The target was a bacterial dCTP deaminase (dUMP-forming).

Target sequence: MIIPDVELRKLVEQGYLPKGLNIGPSSVDLTLADSFSWPAPQKKQIVLGEMVPHEQVQTSRFVIEPNHFVLASTVESIRVPFNMAAYVEGRSSIGRLGLQIQNAGFIDAGVHGQITLELENQSSFPIVLQAGVRICQIVFVQMSAEAEKPYCGKYNGQTGAPPSRLEVDPEFTKK

Starting nanobody, numbered sequentially along the chain: DVQLVESGGGLVQPGGSLRLSCAASESIFSSRSLAWYRQGPGEQRELVAVIFSMGEIMYADSVKGRFTISRDNAKNMVYLLMSNLRPEDTAVYYCNRFMAGPWGQGTQVTVSS

Folding the sequences together gives this model.
């Protein structure tokens, strides 16, 4: 069950969301921070399970070229209650310009921290990403019960746009 | 073998200036967005400046107003003019295509207080 504006305001009062957010009827907008990073493999390919170096920049104005991918972050930190999940969704006005803002947008119960964005420019033109723009919206969904084992994984509590840590997953670590 | 040669680094006092140069092969330079990066001790490599193929320029906030990137297409050269240098600018500086490898050896810049 999607959490509407009146209940989203309760999440703010309860400390799950920061004050001052733009709350729509069924979502809350988050803003683009100034931290960007991207995979910079030493080989000419990425092998799942191998550590991939990333490069980074702090800038208020990032130019993303056509067909390029960049990790970014929201300014705001959020907490997902143990009885809810969340989705990162694009804003329609931004999506119409050819910017995809999230590849894997599902957020488990118990996640907290700044939200990582997975930006891809699908247009034929460079797009200027300005810090402070309302870049995405978050939809909270009521679960039928509290999660027995809320998320406590490798990205919890994150800030900025940290690199992928796929290589630490069990199927890639030595026994 | 080496397709990138960075030069112009050195030891400089705070507030000083240096001009870095990068000679790139035609295959790296031609009609591409070119960048300067830096990596300090124990740090992740950081983008410093980009000059896009269409002429636009992007700077990291930490260097905006102090550094100037430029290119000479006839000579396959890209430059970084660094002014008002600070100790935190100490790093190995690399040039490359924007968001691509491979990497050269870089040139060391040391700003000593």
């Amino acid at each position: 069950m999607i959490i509407p504006d009146v209940e989203l305001r309760k999440l703010v009062e309860q400390g799950y969301l920061p004050k001052g957010l733009n709350i729509g009827p069924s979502s809350v907008d988050l803003t683009l921070a100034d931290s960007f990073s991207w995979p910079a493999p030493q080989k000419k390919q990425i092998v799942l399970g191998e550590m991939v170096p990333h490069e980074q920049v702090q800038t208020s104005r990032f130019v993303i070229e056509p067909n390029h991918f960049v990790l970014a972050s929201t300014v705001e930190s959020i907490r997902v209650p143990f009885n809810m999940a969340a989705y990162v969704e694009g804003r329609s006005s931004i999506g119409r310009l050819g910017l995809q803002i999230q590849n894997a947008g599902f957020i488990d119960a118990g996640v907290h921290g700044q939200i990582t964005l997975e930006l891809e420019n699908q247009s034929s033109f460079p797009i200027v990403l300005q810090a402070g723009v309302r870049i995405c919206q978050i939809v909270f969904v009521q679960m039928s019960a509290e999660a027995e084992k809320p998320y406590c994984g490798k990205y919890n509590g994150q800030t900025g746009a940290p690199p992928s840590r796929l290589e630490v997953d069990p199927e890639f670590t030595k026994k | 073998d080496v397709q990138l040669v960075e030069s112009g680094g050195g030891l400089v006092q705070p507030g000083g200036s240096l001009r870095l140069s990068c000679a790139a092969s035609e295959s790296i330079f031609s009609s591409r967005s070119l960048a300067w990066y830096r990596q300090g001790p124990g740090e992740q490599r950081e983008l410093v400046a980009v000059i896009f193929s269409m002429g636009e320029i992007m700077y990291a906030d930490s260097v905006k107003g102090r550094f100037t990137i430029s290119r000479d297409n006839a000579k396959n050269m890209v430059y970084l003019l660094m002014s008002n240098l600070r100790p935190e600018d100490t790093a190995v500086y690399y040039c490359n295509r924007f968001m691509a490898g491979p990497w050269g050896q870089g040139t060391q810049v040391t700003v000593s207080s």

All structures and binding outcomes here were predicted by computer, not measured.

## Design 1: Y59F and F98S

When Y59F and F98S were put into the starting binder, predicted affinity fell sharply. In this parent, Phe98 of CDR3 had rested against target Phe62, and Tyr59 of CDR2 had hydrogen-bonded through its backbone to target Thr59. The variant could not be placed reliably on the target. Because phenylalanine preserves the backbone at 59, losing the ring at 98 seemed the likelier cause, but neither substitution was tested alone.

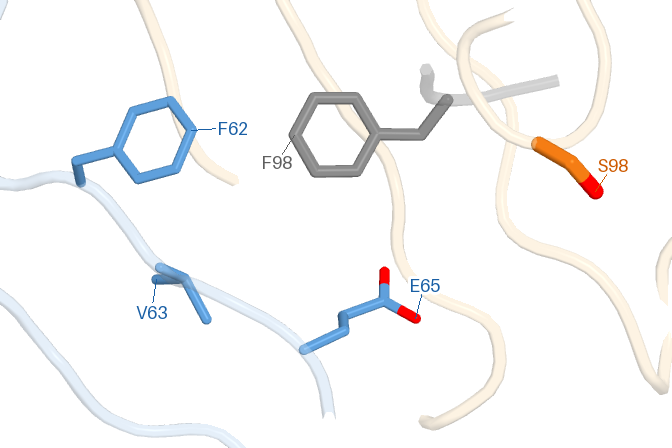
F98S on the parent's pose near target Phe62, Val63 and Glu65, with the old side chain gray, the new one orange and target residues blue. Only one of the repeated predictions is pictured each time, with dashes for its possible hydrogen bonds; the text follows the consensus of the predictions, so the two can differ.

## Design 2: F98Y and M99R

F98Y with M99R was predicted to be strongly unfavorable. The parent's Met99 had lain against target Trp38 and His68, and its Phe98 against target Phe62. No dependable complex emerged, perhaps because a hydroxyl and a charge were costly to bury in this aromatic patch.

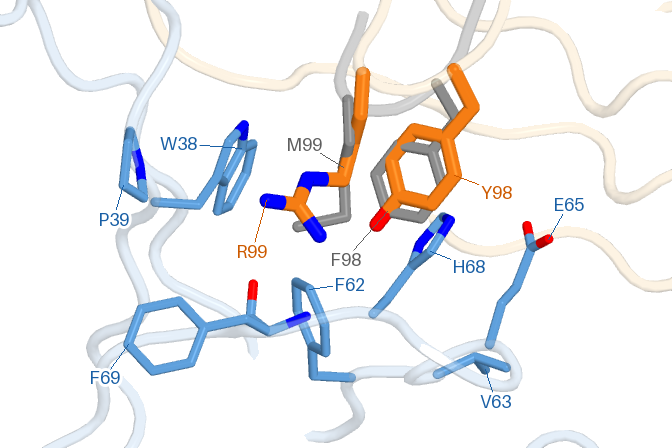
F98Y and M99R on the parent's pose near target Trp38, Phe62 and His68.

## Design 3: E56K and Y59Q

E56K and Y59Q together were expected to be highly detrimental to binding. Binder Glu56 had only grazed target Val63, and binder Tyr59 had bonded through its backbone. These contacts did not explain so large a loss, and the variant's position was uncertain.

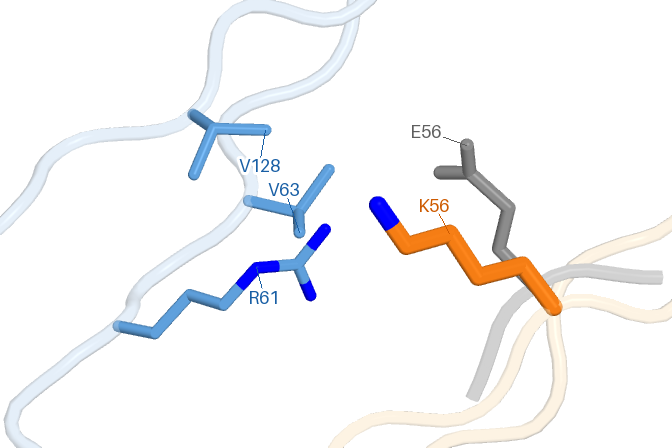
E56K on the parent's pose near target Arg61, Val63 and Val128.

## Design 4: S33L and F52I

The S33L, F52I variant was predicted to bind more tightly and became the parent. Leu33 of CDR1 traded serine's hydrogen bond to target Glu65 for packing against it. Ile52 of CDR2 kept phenylalanine's contact with target Val63 but not with Glu65.

Elsewhere in the binder, the Ser53 backbone gained a hydrogen bond to target Glu65, Tyr37 and Gln44 made new contacts with target Glu55, and Phe98 left target Phe62. The benefit may have come from this wider adjustment.

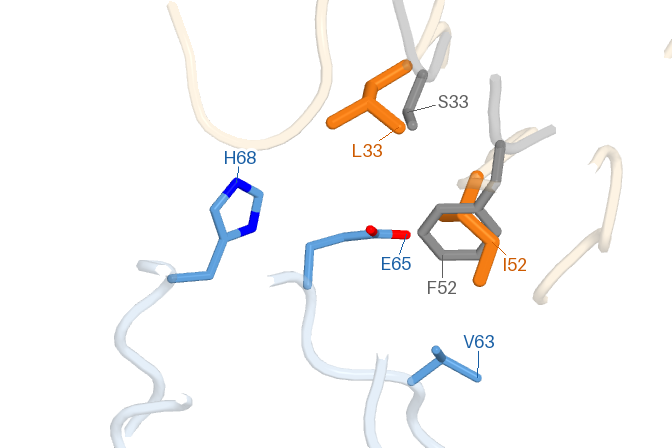
S33L and F52I beside target Val63, Glu65 and His68.

## Design 5: L33F and E56Q

With L33F and E56Q introduced, computed affinity dropped steeply. The parent's Glu56 had formed a salt bridge with target Arg61, which neutral glutamine cannot do, and its Leu33 had sat against target Glu65, where a ring might be too bulky. Either change could explain why no convincing arrangement was found.

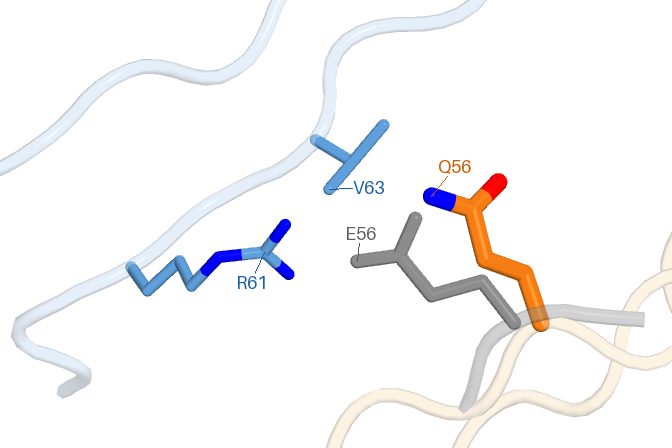
E56Q on the parent's pose near target Arg61 and Val63.

## Design 6: M58E and Y59N

Pairing M58E with Y59N was very unfavorable for modelled binding. Binder Met58 had leaned on target Phe62, a nonpolar partner presumably ill suited to a carboxylate. Asparagine could in principle keep the backbone bond to target Thr59, but the structure was too uncertain to tell.

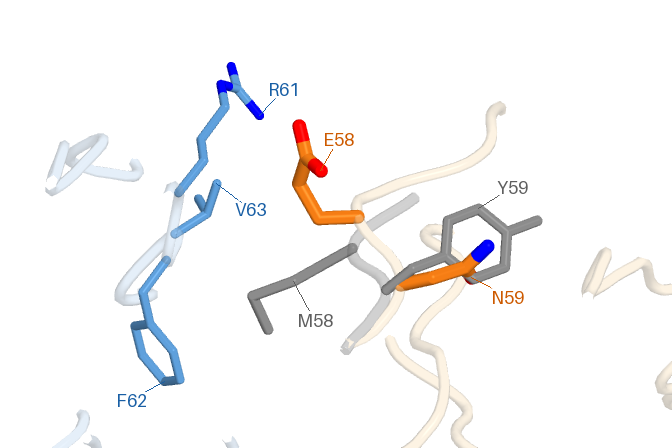
M58E and Y59N on the parent's pose near target Arg61, Phe62 and Val63.

## Design 7: S53I and F98W

Relative to the parent, S53I and F98W were expected to harm binding severely. Binder Ser53 had hydrogen-bonded to target Glu65 through both backbone and side chain, while binder Phe98 had nestled against target Trp38 and His68. The lost hydroxyl or the larger ring may have disturbed the fit, though no trustworthy structure showed which.

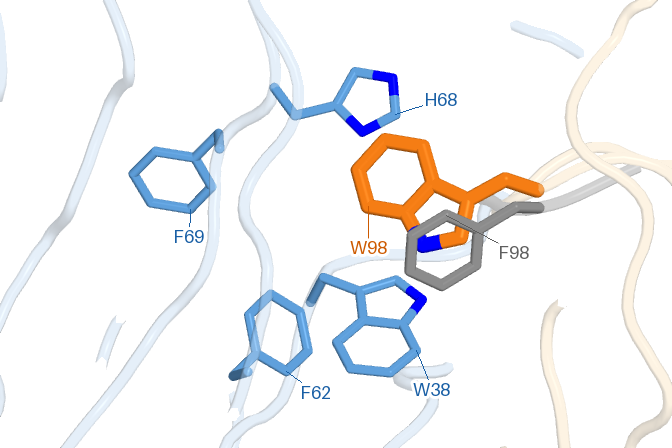
F98W on the parent's pose near target Trp38, Phe62 and His68.

## Design 8: I52M

The I52M variant was predicted to bind far less tightly than the parent. Binder Ile52 had pressed against target Val63, whereas the methionine variant found no clear position. Both residues are hydrophobic, suggesting that shape or rigidity also mattered here.

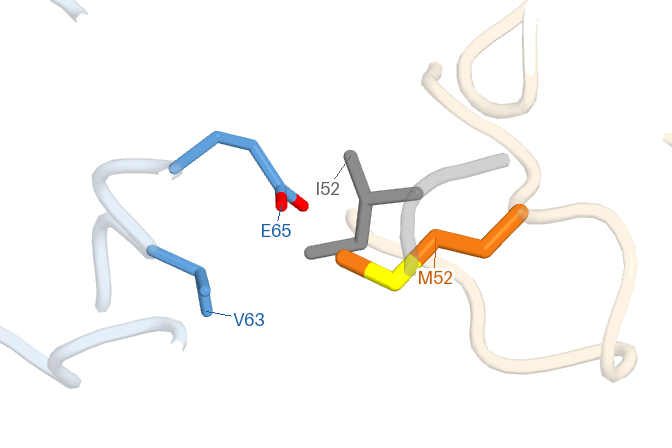
I52M on the parent's pose near target Val63 and Glu65.

## Design 9: S53N

When S53N was introduced, predicted affinity held about level, and the parent was retained. Asn53 gave up serine's bonds to target Glu65 and made no lasting contact. The binder also lost its Glu56 salt bridge and packing by Gln44 and Ile52. In possible compensation, its Ile57 gained a backbone hydrogen bond to target Arg61 and packed against target Val63.

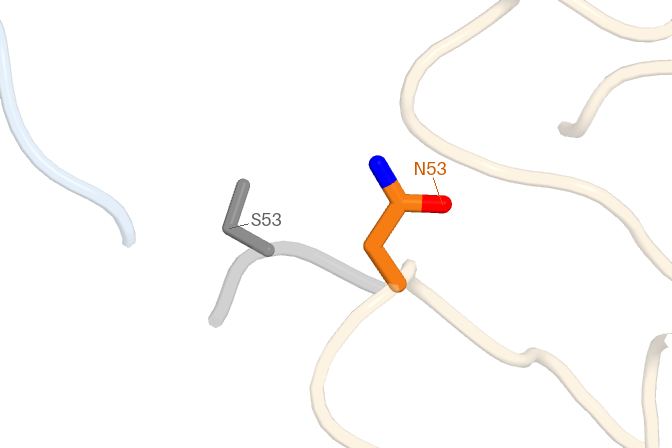
S53N, with the parent laid onto the variant's pose.

## Design 10: M58L and F98S

M58L combined with F98S was computed to be markedly unfavorable. The parent's Met58 had contacted target Phe62, and its Phe98 target Trp38 and His68. As in Design 1, a binder carrying Ser98 could not be positioned with confidence. This again pointed to the missing ring, although the branched leucine may have contributed.

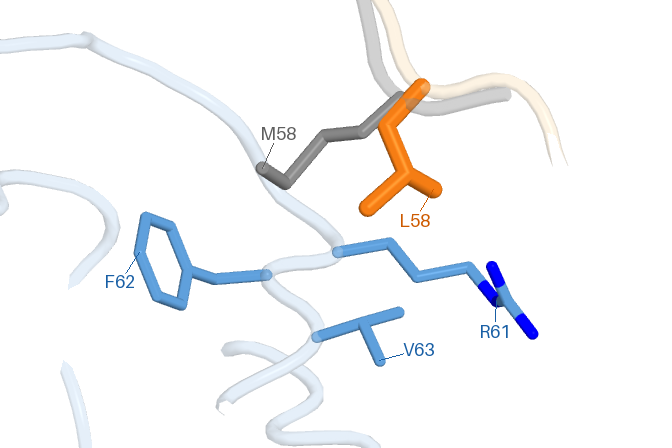
M58L on the parent's pose near target Arg61, Phe62 and Val63.

## Design 11: L33S and G101S

L33S and G101S were expected to benefit binding, and both were carried forward. Restoring binder Ser33 recovered its hydrogen bond to target Glu65. In CDR3, where glycine had made no stable contact, Ser101 bonded to the backbone of target Pro41. Together these gains apparently outweighed the loss of binder Ser53's bonds to target Glu65 and of binder Phe98's contact with target Trp38.

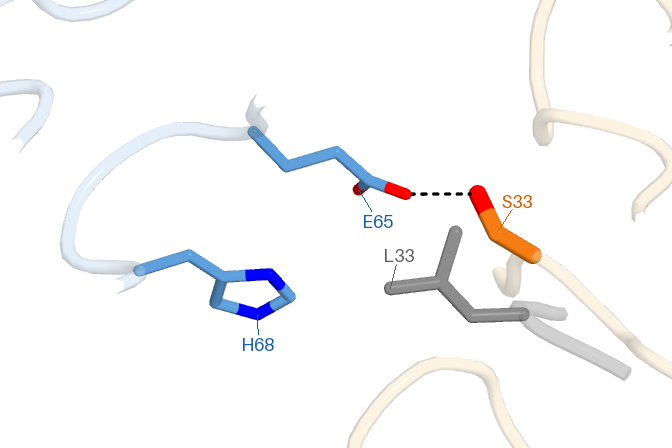
L33S beside target Glu65 and His68.

## Design 12: M99L and P102N

The M99L, P102N variant was modelled as binding much more weakly than its parent. Binder Met99 had spanned target Trp38, Phe62 and His68, while binder Pro102 had merely brushed target Gln42 and Lys44. The new contacts could not be established. Leucine may have lacked the reach, or removing proline may have loosened the loop.

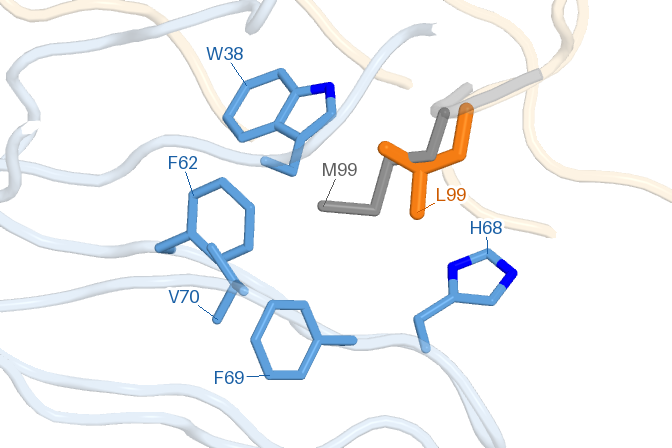
M99L beside target Trp38, Phe62 and His68.

## Design 13: S33A and S101A

Once S33A and S101A were made, predicted affinity fell far below the parent's. The alanines scarcely reached target Glu65 and Pro41, and both hydrogen bonds disappeared, although binder Phe98 regained contact with target Trp38. Since alanine is serine without its hydroxyl, at least one of those hydroxyls probably mattered.

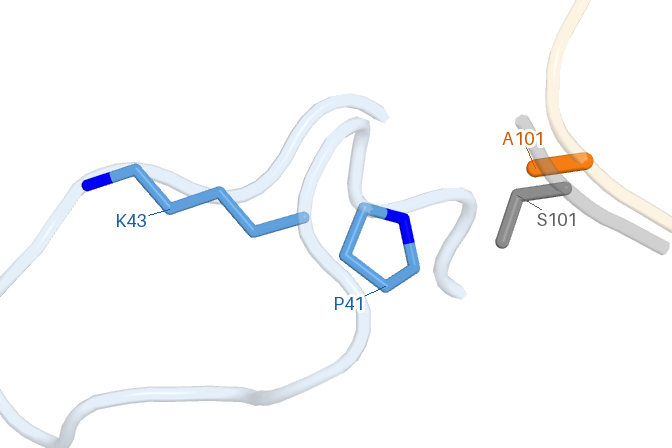
S101A beside target Pro41 and Lys43.

## Design 14: I52Y

I52Y was favorable for predicted binding and gave the new parent. Binder Ile52 had by now packed against both target Val63 and Glu65. Tyrosine kept those contacts and added a hydrogen bond to the Val63 backbone, a plausible source of the gain.

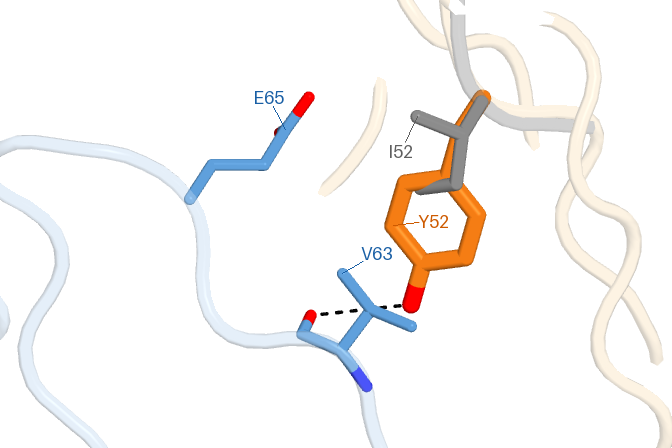
I52Y beside target Val63 and Glu65.

## Design 15: Y52R

Y52R was expected to be very damaging to binding, so tyrosine stayed. The substitution removed the side chain that had covered target Val63 and Glu65 and bonded to the Val63 backbone, leaving no credible complex. Arginine might have paired with Glu65, but, like methionine, it may have been too flexible for this site.

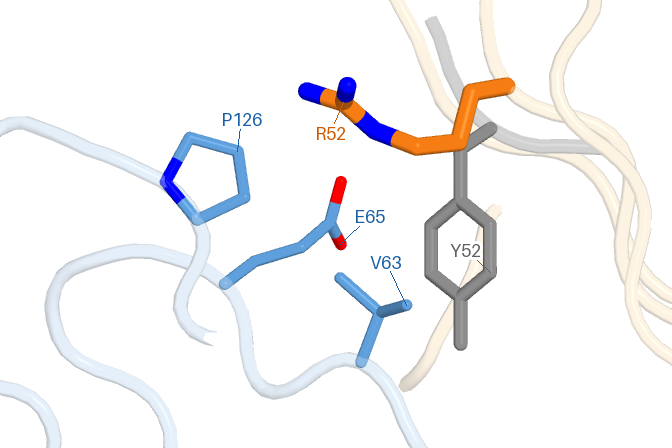
Y52R on the parent's pose near target Val63, Glu65 and Pro126.

## What the target favored

Design 14 was the best overall. It differed from the start only by F52Y and G101S, yet was predicted to bind far better, with a confidently modelled interface.

Final sequence: DVQLVESGGGLVQPGGSLRLSCAASESIFSSRSLAWYRQGPGEQRELVAVIYSMGEIMYADSVKGRFTISRDNAKNMVYLLMSNLRPEDTAVYYCNRFMASPWGQGTQVTVSS

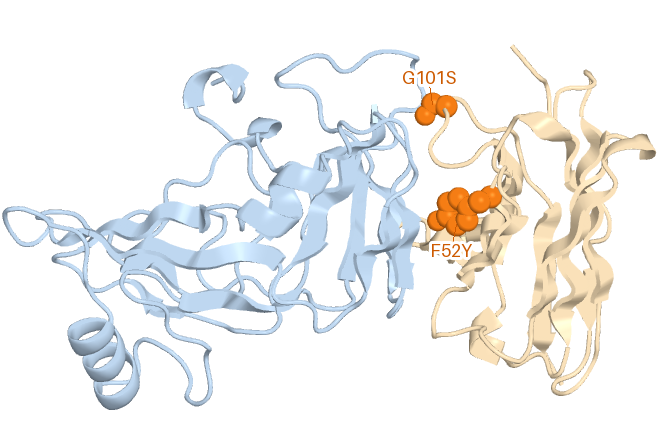
The final complex, with the target pale blue, the binder pale orange and side chains that differ from the start as orange spheres.

The predictions favored a binder whose framework lay along the target strand from His54 to Gln58. Binder Arg45, Leu47 and Asp61 made backbone hydrogen bonds there, Arg45 formed a salt bridge with target Glu55, and binder Trp103 covered target Ala40 to Gln42. These positions were never varied.

In the binder's loops, the clearest preference was at 52, for a ring able to pack on target Val63 and bond to its backbone. Methionine and arginine were the residues to avoid there. Paired substitutions suggested the rest: small hydroxyl side chains at 33 and 101 for target Glu65 and Pro41, an acid at 56 for target Arg61, and hydrophobic Met58, Phe98 and Met99 for the target's Trp38, Phe62 and His68 patch. The predictions disfavored removing both hydroxyls, and went against every pair that altered binder Glu56, Met58, Tyr59, Phe98 or Met99, even conservatively.